The target is PTS sugar transporter subunit IIA from an unclassified Gemella.

Target sequence: MIVDILKVNKTENIEGVYREVADYLHTNKILADKCVFFEELKHREELGSIKIYDDVYLPHILSENILKNIILRVDGYREKVLFILIGNADEEVRSKIFRIITKLLDRNFIEELFRYSKQEFEEKIKII

Starting binder sequence: MDEAIRERIREILPGREEIQALLIEEIRRVLVNPEGGRLLKVFFDFARDLEGVSGRQLRELSRLVSASNKKLSERYSDEFERLIRRAN

The two are predicted to dock like this:
Amino acid sequence: MIVDILKVNKTENIEGVYREVADYLHTNKILADKCVFFEELKHREELGSIKIYDDVYLPHILSENILKNIILRVDGYREKVLFILIGNADEEVRSKIFRIITKLLDRNFIEELFRYSKQEFEEKIKII
Amino acid sequence: MDEAIRERIREILPGREEIQALLIEEIRRVLVNPEGGRLLKVFFDFARDLEGVSGRQLRELSRLVSASNKKLSERYSDEFERLIRRAN
């Protein structure tokens, strides 16, 4: 499972973040089709808000369009954004995802997660 | 957290011990802080999609949460019911 950080440059709204993320993921062969990605995010948003807190977005997808499992922190936007994108999940990855979601109940954990360097962020996610 | 609630979760999700334990923690934290219930919905999304938890099981869990915390139920009930309907 890839653990990574993307710094966005144009941050007017969350849709701009989605576009920069889609471009990044597609360029790095993590995402097969950008249009499908936007459709899947829109579909999830139609089921209810992906803002888990007023200042934290947790966009998440399980789909064959995701070629490599990734947890992506976004830097440079006014609000915190953490993506969980899953294409193929074995038992170990499934267990990790539920443990991460449970850790996100702790606001202090989220604050620290967004202060970490890339290396610290990768290490923290790995040991969950 | 009421032992009856823990037993009900075991009945709804038999044989899913790690998922049960994490779900109990999610519900317990929501009951203590009802404003944090949106993350439980994300938990349900992955329970359905990664573990094959059925729409019926999700309805029973949603009813349990609603019965246990009226503040959360009133704030997020429409979102939970919508999730459950789409899972069927």

Every structure and effect described here is a computed prediction, not a measurement.

## Step 1: E25Q and R29E

In the binder's second helix, Glu25 rests on target Thr102 and Arg29 on target Leu105. With E25Q and R29E, the variant is predicted to bind more strongly, and it becomes the parent for the next mutations. Both new residues keep the same partners, so the contacts do not explain the gain.

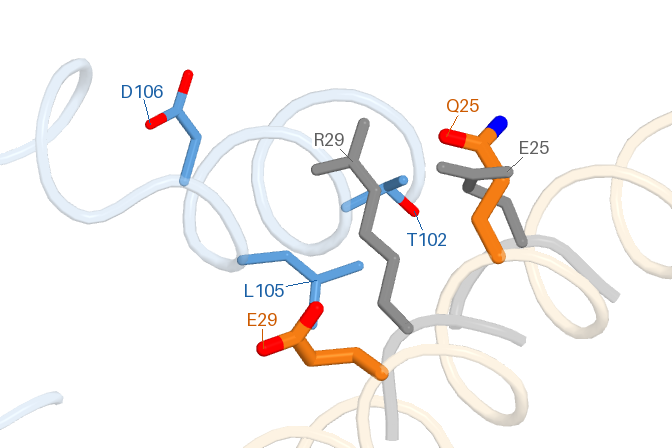
E25Q and R29E, with old side chains in gray, new ones in orange, and target Thr102, Leu105 and Asp106 in blue. Only one of the repeated predictions is pictured each time, with dashes for its possible hydrogen bonds; the text counts only contacts that most of the models share.

## Step 2: I19Y and D49S

Binder Ile19, in helix 2, touches target Phe98, while Asp49, in helix 3, touches target Leu62. The predicted consequence of I19Y and D49S is a large loss. The variant cannot be placed reliably on the target, and either mutation could be responsible.

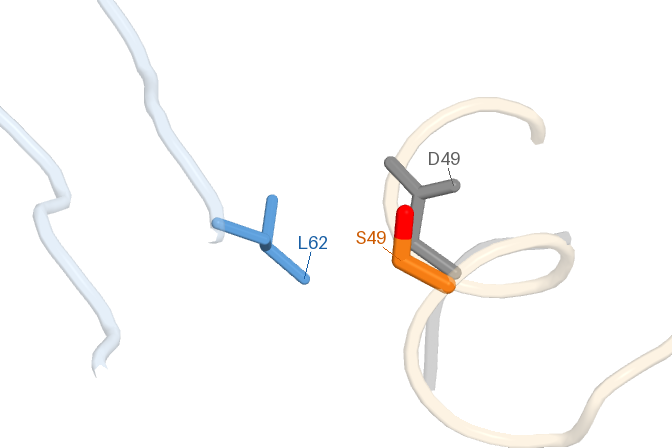
D49S beside target Leu62.

## Step 3: E18R and L22S

In helix 2, Glu18 hydrogen-bonds to target Ser95 and forms a salt bridge with Arg99, while binder Leu22 lies across target Phe98, Arg99 and Thr102. Introduce E18R and L22S and you get a steep decline in predicted binding. No dependable complex emerges. Arginine may repel target Arg99, and serine probably leaves nonpolar surface uncovered.

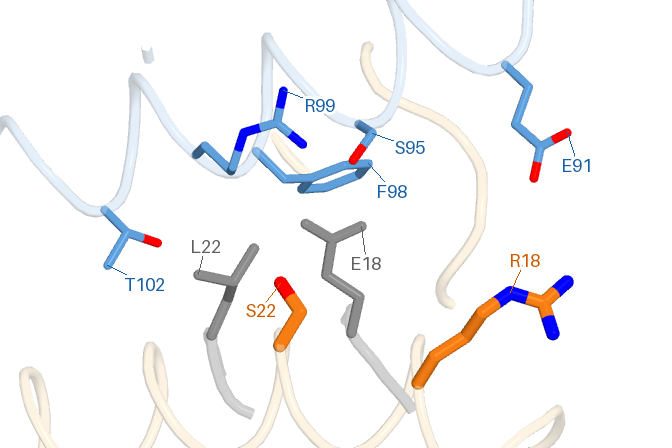
E18R and L22S overlaid on the parent's pose, near target Ser95, Phe98, Arg99 and Thr102.

## Step 4: Q25N

Q25N shortens the binder glutamine that rests on target Thr102. The variant is predicted to bind far less strongly than the parent. Asn25 only grazes target Thr102 and Leu105, suggesting that the same amide on a shorter arm lacks the necessary reach.

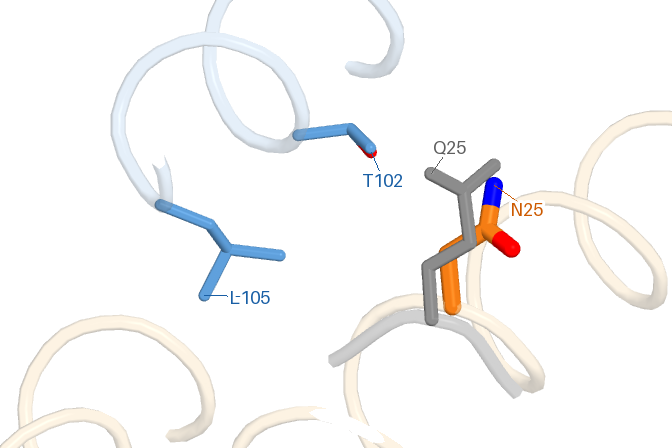
Q25N beside target Thr102 and Leu105.

## Step 5: I19Y and V42I

Binder Ile19 meets target Phe98, and Val42, in helix 3, nestles among target Leu58, His60 and Ile101. For complex formation, I19Y with V42I means a large predicted loss. The binder's position becomes uncertain. Both side chains grow, so crowding is plausible at either site.

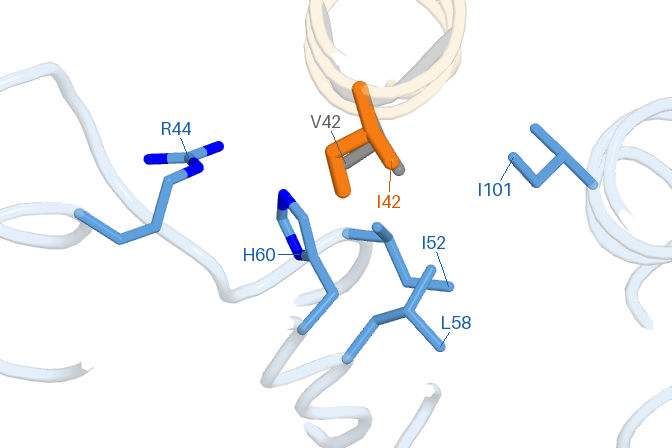
V42I among target Ile52, Leu58, His60 and Ile101.

## Step 6: E18H, L39I, F43R and F46Q

Binder Glu18 pairs with target Arg99. In helix 3, Leu39 touches target Ile52, Ile101, Leu104 and Leu105; Phe43 covers target Phe98 and Ile101; and Phe46 sits among target His60, Ile84, Ile97, Phe98 and Ile101. Make all four mutations and predicted binding falls sharply. No convincing arrangement remains. Placing polar groups on a hydrophobic patch is a likely cause, though no mutation is isolated.

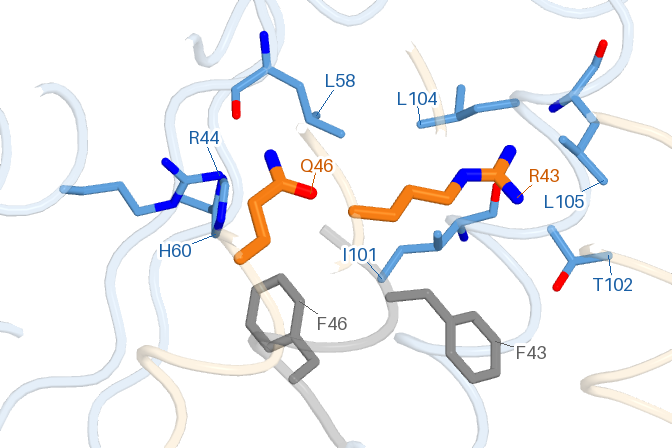
F46Q and F43R overlaid on the parent's pose, near target Leu58, His60, Ile101 and Leu105.

## Step 7: I19Y and D45E

Binder Ile19 contacts target Phe98, while Asp45, in helix 3, makes a salt bridge to target Arg44 and a hydrogen bond to His60. The I19Y and D45E variant is predicted to bind much more weakly. Both replacements keep these contacts. Binder Arg86 now touches target Leu47, and binder Lys41 approaches target Arg44. Repulsion between the latter pair may contribute, but the contacts hardly explain so large a drop.

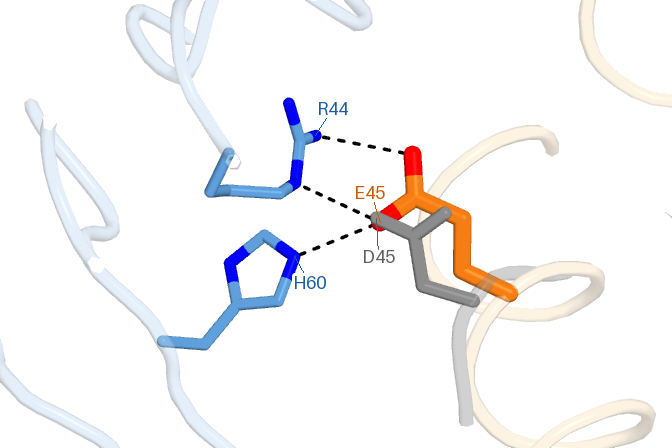
D45E beside target Arg44 and His60.

## Step 8: E51K

Glu51, in binder helix 3, forms a salt bridge with target Arg94 and leans on Phe98. The computed effect of reversing its charge with E51K is a large loss. There is no trustworthy pose to inspect, but lysine plausibly turns attraction to target Arg94 into repulsion.

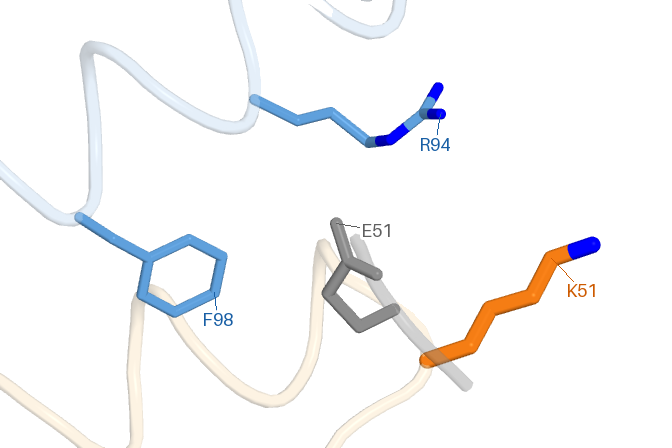
E51K overlaid on the parent's pose, beside target Arg94 and Phe98.

## Step 9: F46M and L50R

Binder Phe46 occupies the hydrophobic patch, and Leu50, a turn along, touches target Leu62, Arg94, Ile97 and Phe98. Introduce F46M and L50R and modelled binding declines steeply. The binder finds no clear placement. Losing the aromatic ring could hurt, as could pushing a positive charge into nonpolar surroundings near target Arg94.

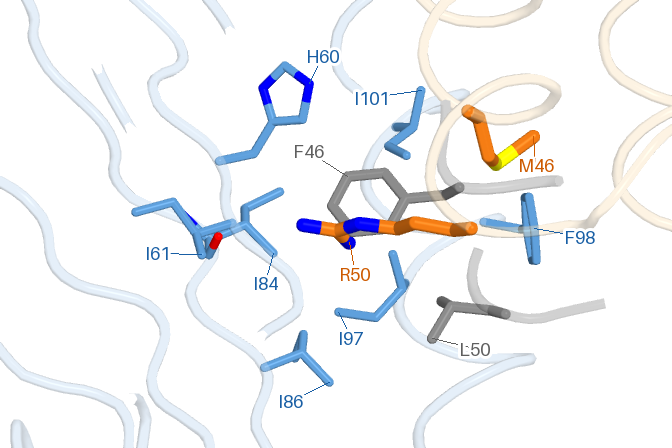
L50R and F46M overlaid on the parent's pose, near target His60, Ile84, Ile97 and Phe98.

## Step 10: E18N and V42T

Binder Glu18 engages target Ser95 and Arg99, and binder Val42 contacts target Leu58, His60 and Ile101. With E18N and V42T, predicted binding is far weaker than the parent's. The pose is unresolved. Asparagine cannot form a salt bridge, and threonine brings a hydroxyl to a largely nonpolar site; either may matter.

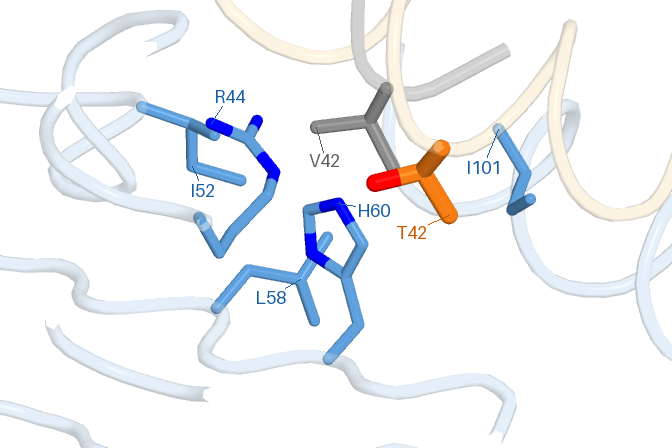
V42T among target Ile52, Leu58, His60 and Ile101.

## Step 11: Q25L and F46W

Binder Gln25 rests on target Thr102, and binder Phe46 fits between target His60 and the hydrophobic patch. Q25L and F46W bring a large predicted loss. No reliable complex is found. Tryptophan's double ring may be too bulky, although the leucine could also be responsible.

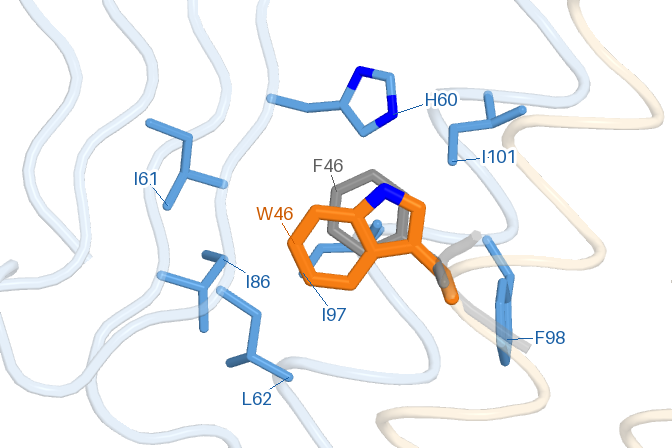
F46W among target His60, Leu62, Ile97, Phe98 and Ile101.

## Step 12: L39R

Binder Leu39 lies against target Ile52, Ile101, Leu104 and Leu105. Introduce L39R and you get a sharp fall in predicted binding. Arg39 retains only target Leu105, adding a hydrogen bond to its backbone. The pose shifts: binder Arg38 and Val42 gain contacts around target Ile52, while binder Gln25 and Glu29 lose theirs. This hydrophobic site apparently accommodates a charge poorly.

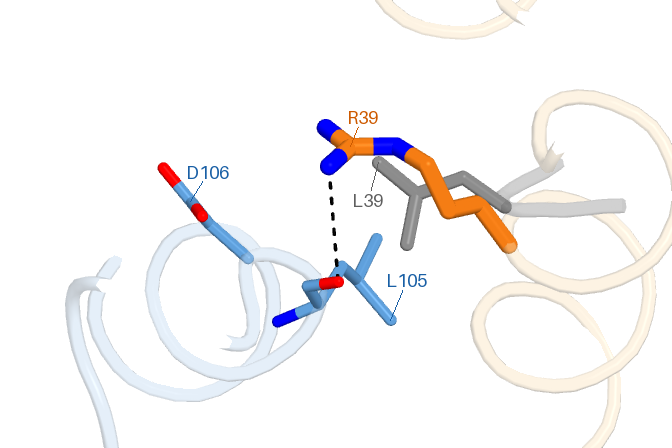
L39R near target Leu105 and Asp106, with the parent overlaid on the new pose.

## Step 13: Q25W

Q25W puts a large aromatic group where binder Gln25 meets target Thr102. The variant is predicted to bind less strongly. Trp25 still touches that threonine, so the contacts offer no clear explanation, but the extra bulk finds no new partner.

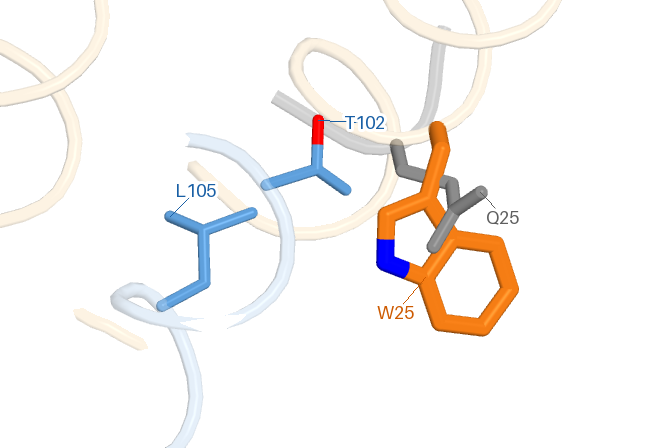
Q25W beside target Thr102 and Leu105.

## Step 14: F43G

Binder Phe43 covers target Phe98 and Ile101. The predicted consequence of F43G for the complex is a large loss. The binder has no well-defined position, probably because glycine removes the ring's hydrophobic packing and may also loosen helix 3.

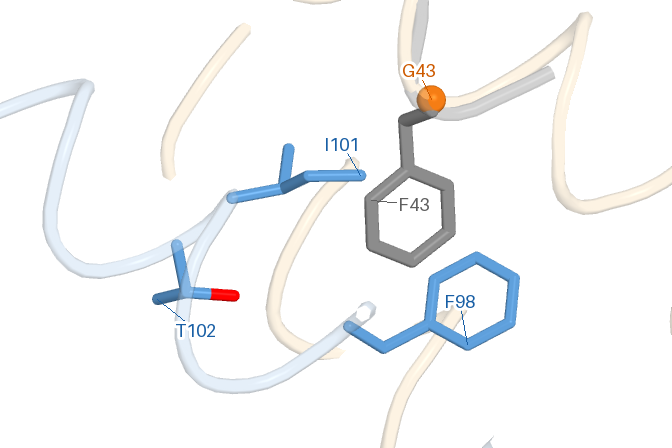
F43G near target Phe98, Ile101 and Thr102.

## Step 15: D2N, I19A, E26A and L50V

Asp2, in binder helix 1, has no lasting target contact. Binder Ile19 and Leu50 both touch target Phe98, with Leu50 also reaching target Leu62, Arg94 and Ile97, and binder Glu26 touches target Leu105. Apply these four mutations and computed binding drops steeply. Placement is again uncertain. Trimming several interface side chains may leave gaps, but their effects cannot be separated.

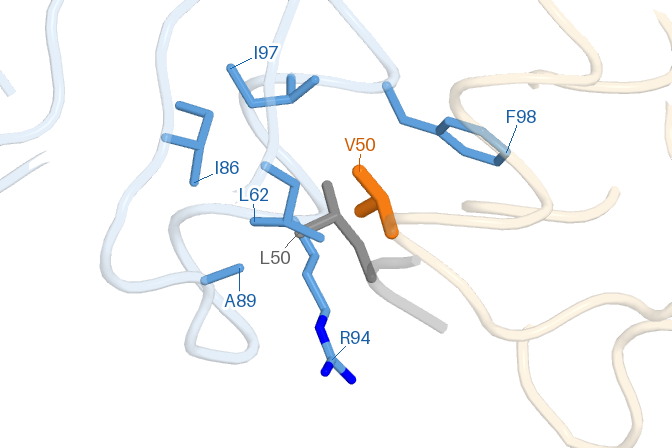
L50V among target Leu62, Arg94, Ile97 and Phe98.

## Step 16: G36K

Gly36, in the binder loop before helix 3, makes no consistent contact with the target. The G36K variant is predicted to bind more strongly and becomes the parent. Lys36 lies against target Tyr53 and Leu105 and hydrogen-bonds to the Leu105 backbone. Its long carbon chain and polar tip probably extend the interface without sacrificing an existing side chain.

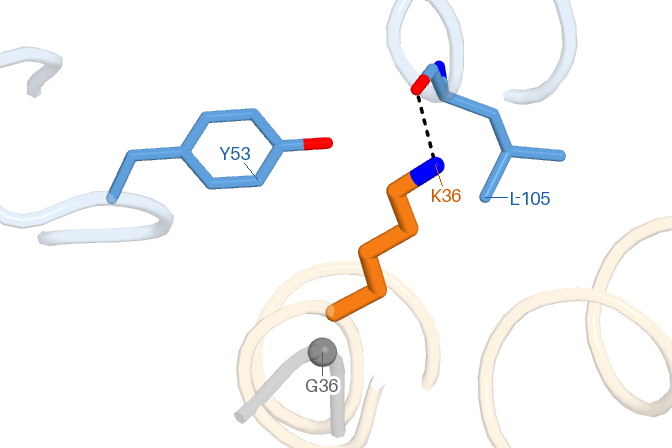
G36K beside target Tyr53 and Leu105.

## Step 17: V42I

In the new parent, Val42 touches target Ser49, Leu58, His60 and Ile101. V42I, now on its own, produces a large predicted loss. Ile42 keeps only Leu58 and His60, and binder Arg38, Asp45 and Leu50 also lose packing contacts. One extra carbon seems enough to disturb the seating of helix 3, which may also have contributed in step 5.

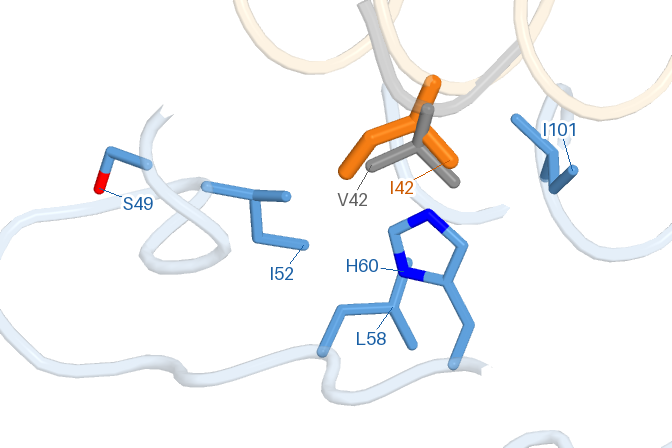
V42I among target Ser49, Leu58, His60 and Ile101.

## Step 18: I24A, E26V, D45E and F46Y

In helix 2, Ile24 has no regular target partner and Glu26 touches target Leu105. Binder Asp45 bonds with target Arg44, Ser49 and His60, and binder Phe46 fills the hydrophobic patch. Introduce all four mutations and you get improved predicted binding, making this variant the parent.

Val26 reaches target Thr102 as well as Leu105, and Glu45 preserves the polar bonds. Tyr46 keeps the old ring's partners except target Ile84. Elsewhere contacts are traded: binder Leu39, for example, gains target Tyr53 but loses Ile101. Valine's nonpolar packing may help, though no single mutation can take the credit. Since D45E is tolerated here, I19Y looks the likelier problem in step 7.

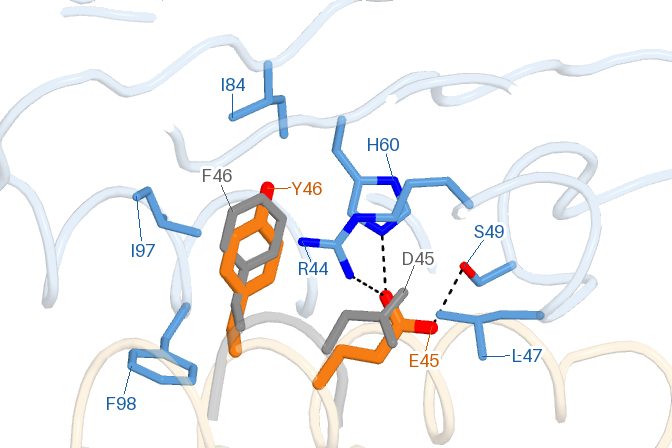
F46Y and D45E near target Arg44, Ser49, His60, Ile97 and Phe98.

## Step 19: Q25E, F43L, E45G and E51K

Binder Gln25 touches target Thr102, binder Phe43 and Glu51 share target Phe98, and binder Glu45 bonds with target Arg44, Ser49 and His60. With these four mutations, the variant is predicted to bind far less strongly.

Glu25 and Gly45 lose steady contact, Leu43 exchanges target Ile101 for Thr102, and binder Lys36 loses its hydrogen bond and its contact with target Tyr53. Lys51 gains a salt bridge to target Glu91 and a hydrogen bond to Ser95, but the losses apparently outweigh the new contacts.

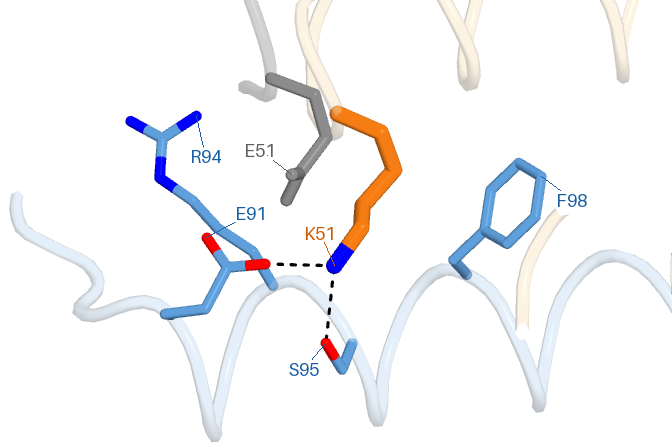
E51K near target Glu91, Arg94, Ser95 and Phe98.

## The resulting design

The best design is the step 18 variant, predicted to bind far better than the start. It carries I24A, E25Q, E26V, R29E, G36K, D45E and F46Y.

Final binder sequence: MDEAIRERIREILPGREEIQALLAQVIREVLVNPEKGRLLKVFFEYARDLEGVSGRQLRELSRLVSASNKKLSERYSDEFERLIRRAN

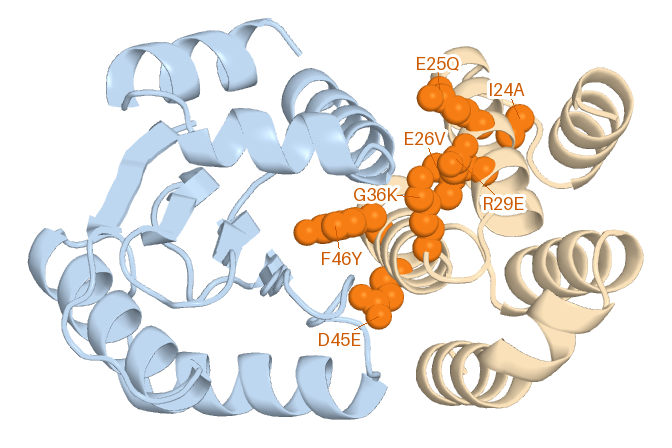
The final complex, with the target pale blue, the binder pale orange and side chains that differ from the start as orange spheres.

The predictions favor a closely fitted hydrophobic face against target Ile97, Phe98, Ile101 and Leu105. On binder helix 3, that means leucine at 39, a compact valine at 42 and phenylalanine at 43, each supported by a single mutation. Combined mutations suggest, less firmly, keeping binder Ile19, Leu22 and Leu50, with phenylalanine or tyrosine at 46.

Around that core, the predictions favor acidic binder residues at 18 and 45, facing target Arg99 and Arg44, and glutamate over lysine at 51. Binder Gln25 suits target Thr102, while binder Val26, Glu29 and Lys36 gather around target Leu105, with the lysine the only gain traced to one mutation. The changes to avoid are charges in the hydrophobic face, removal of its aromatic rings, extra bulk at binder position 42, and a shorter or much larger side chain at 25.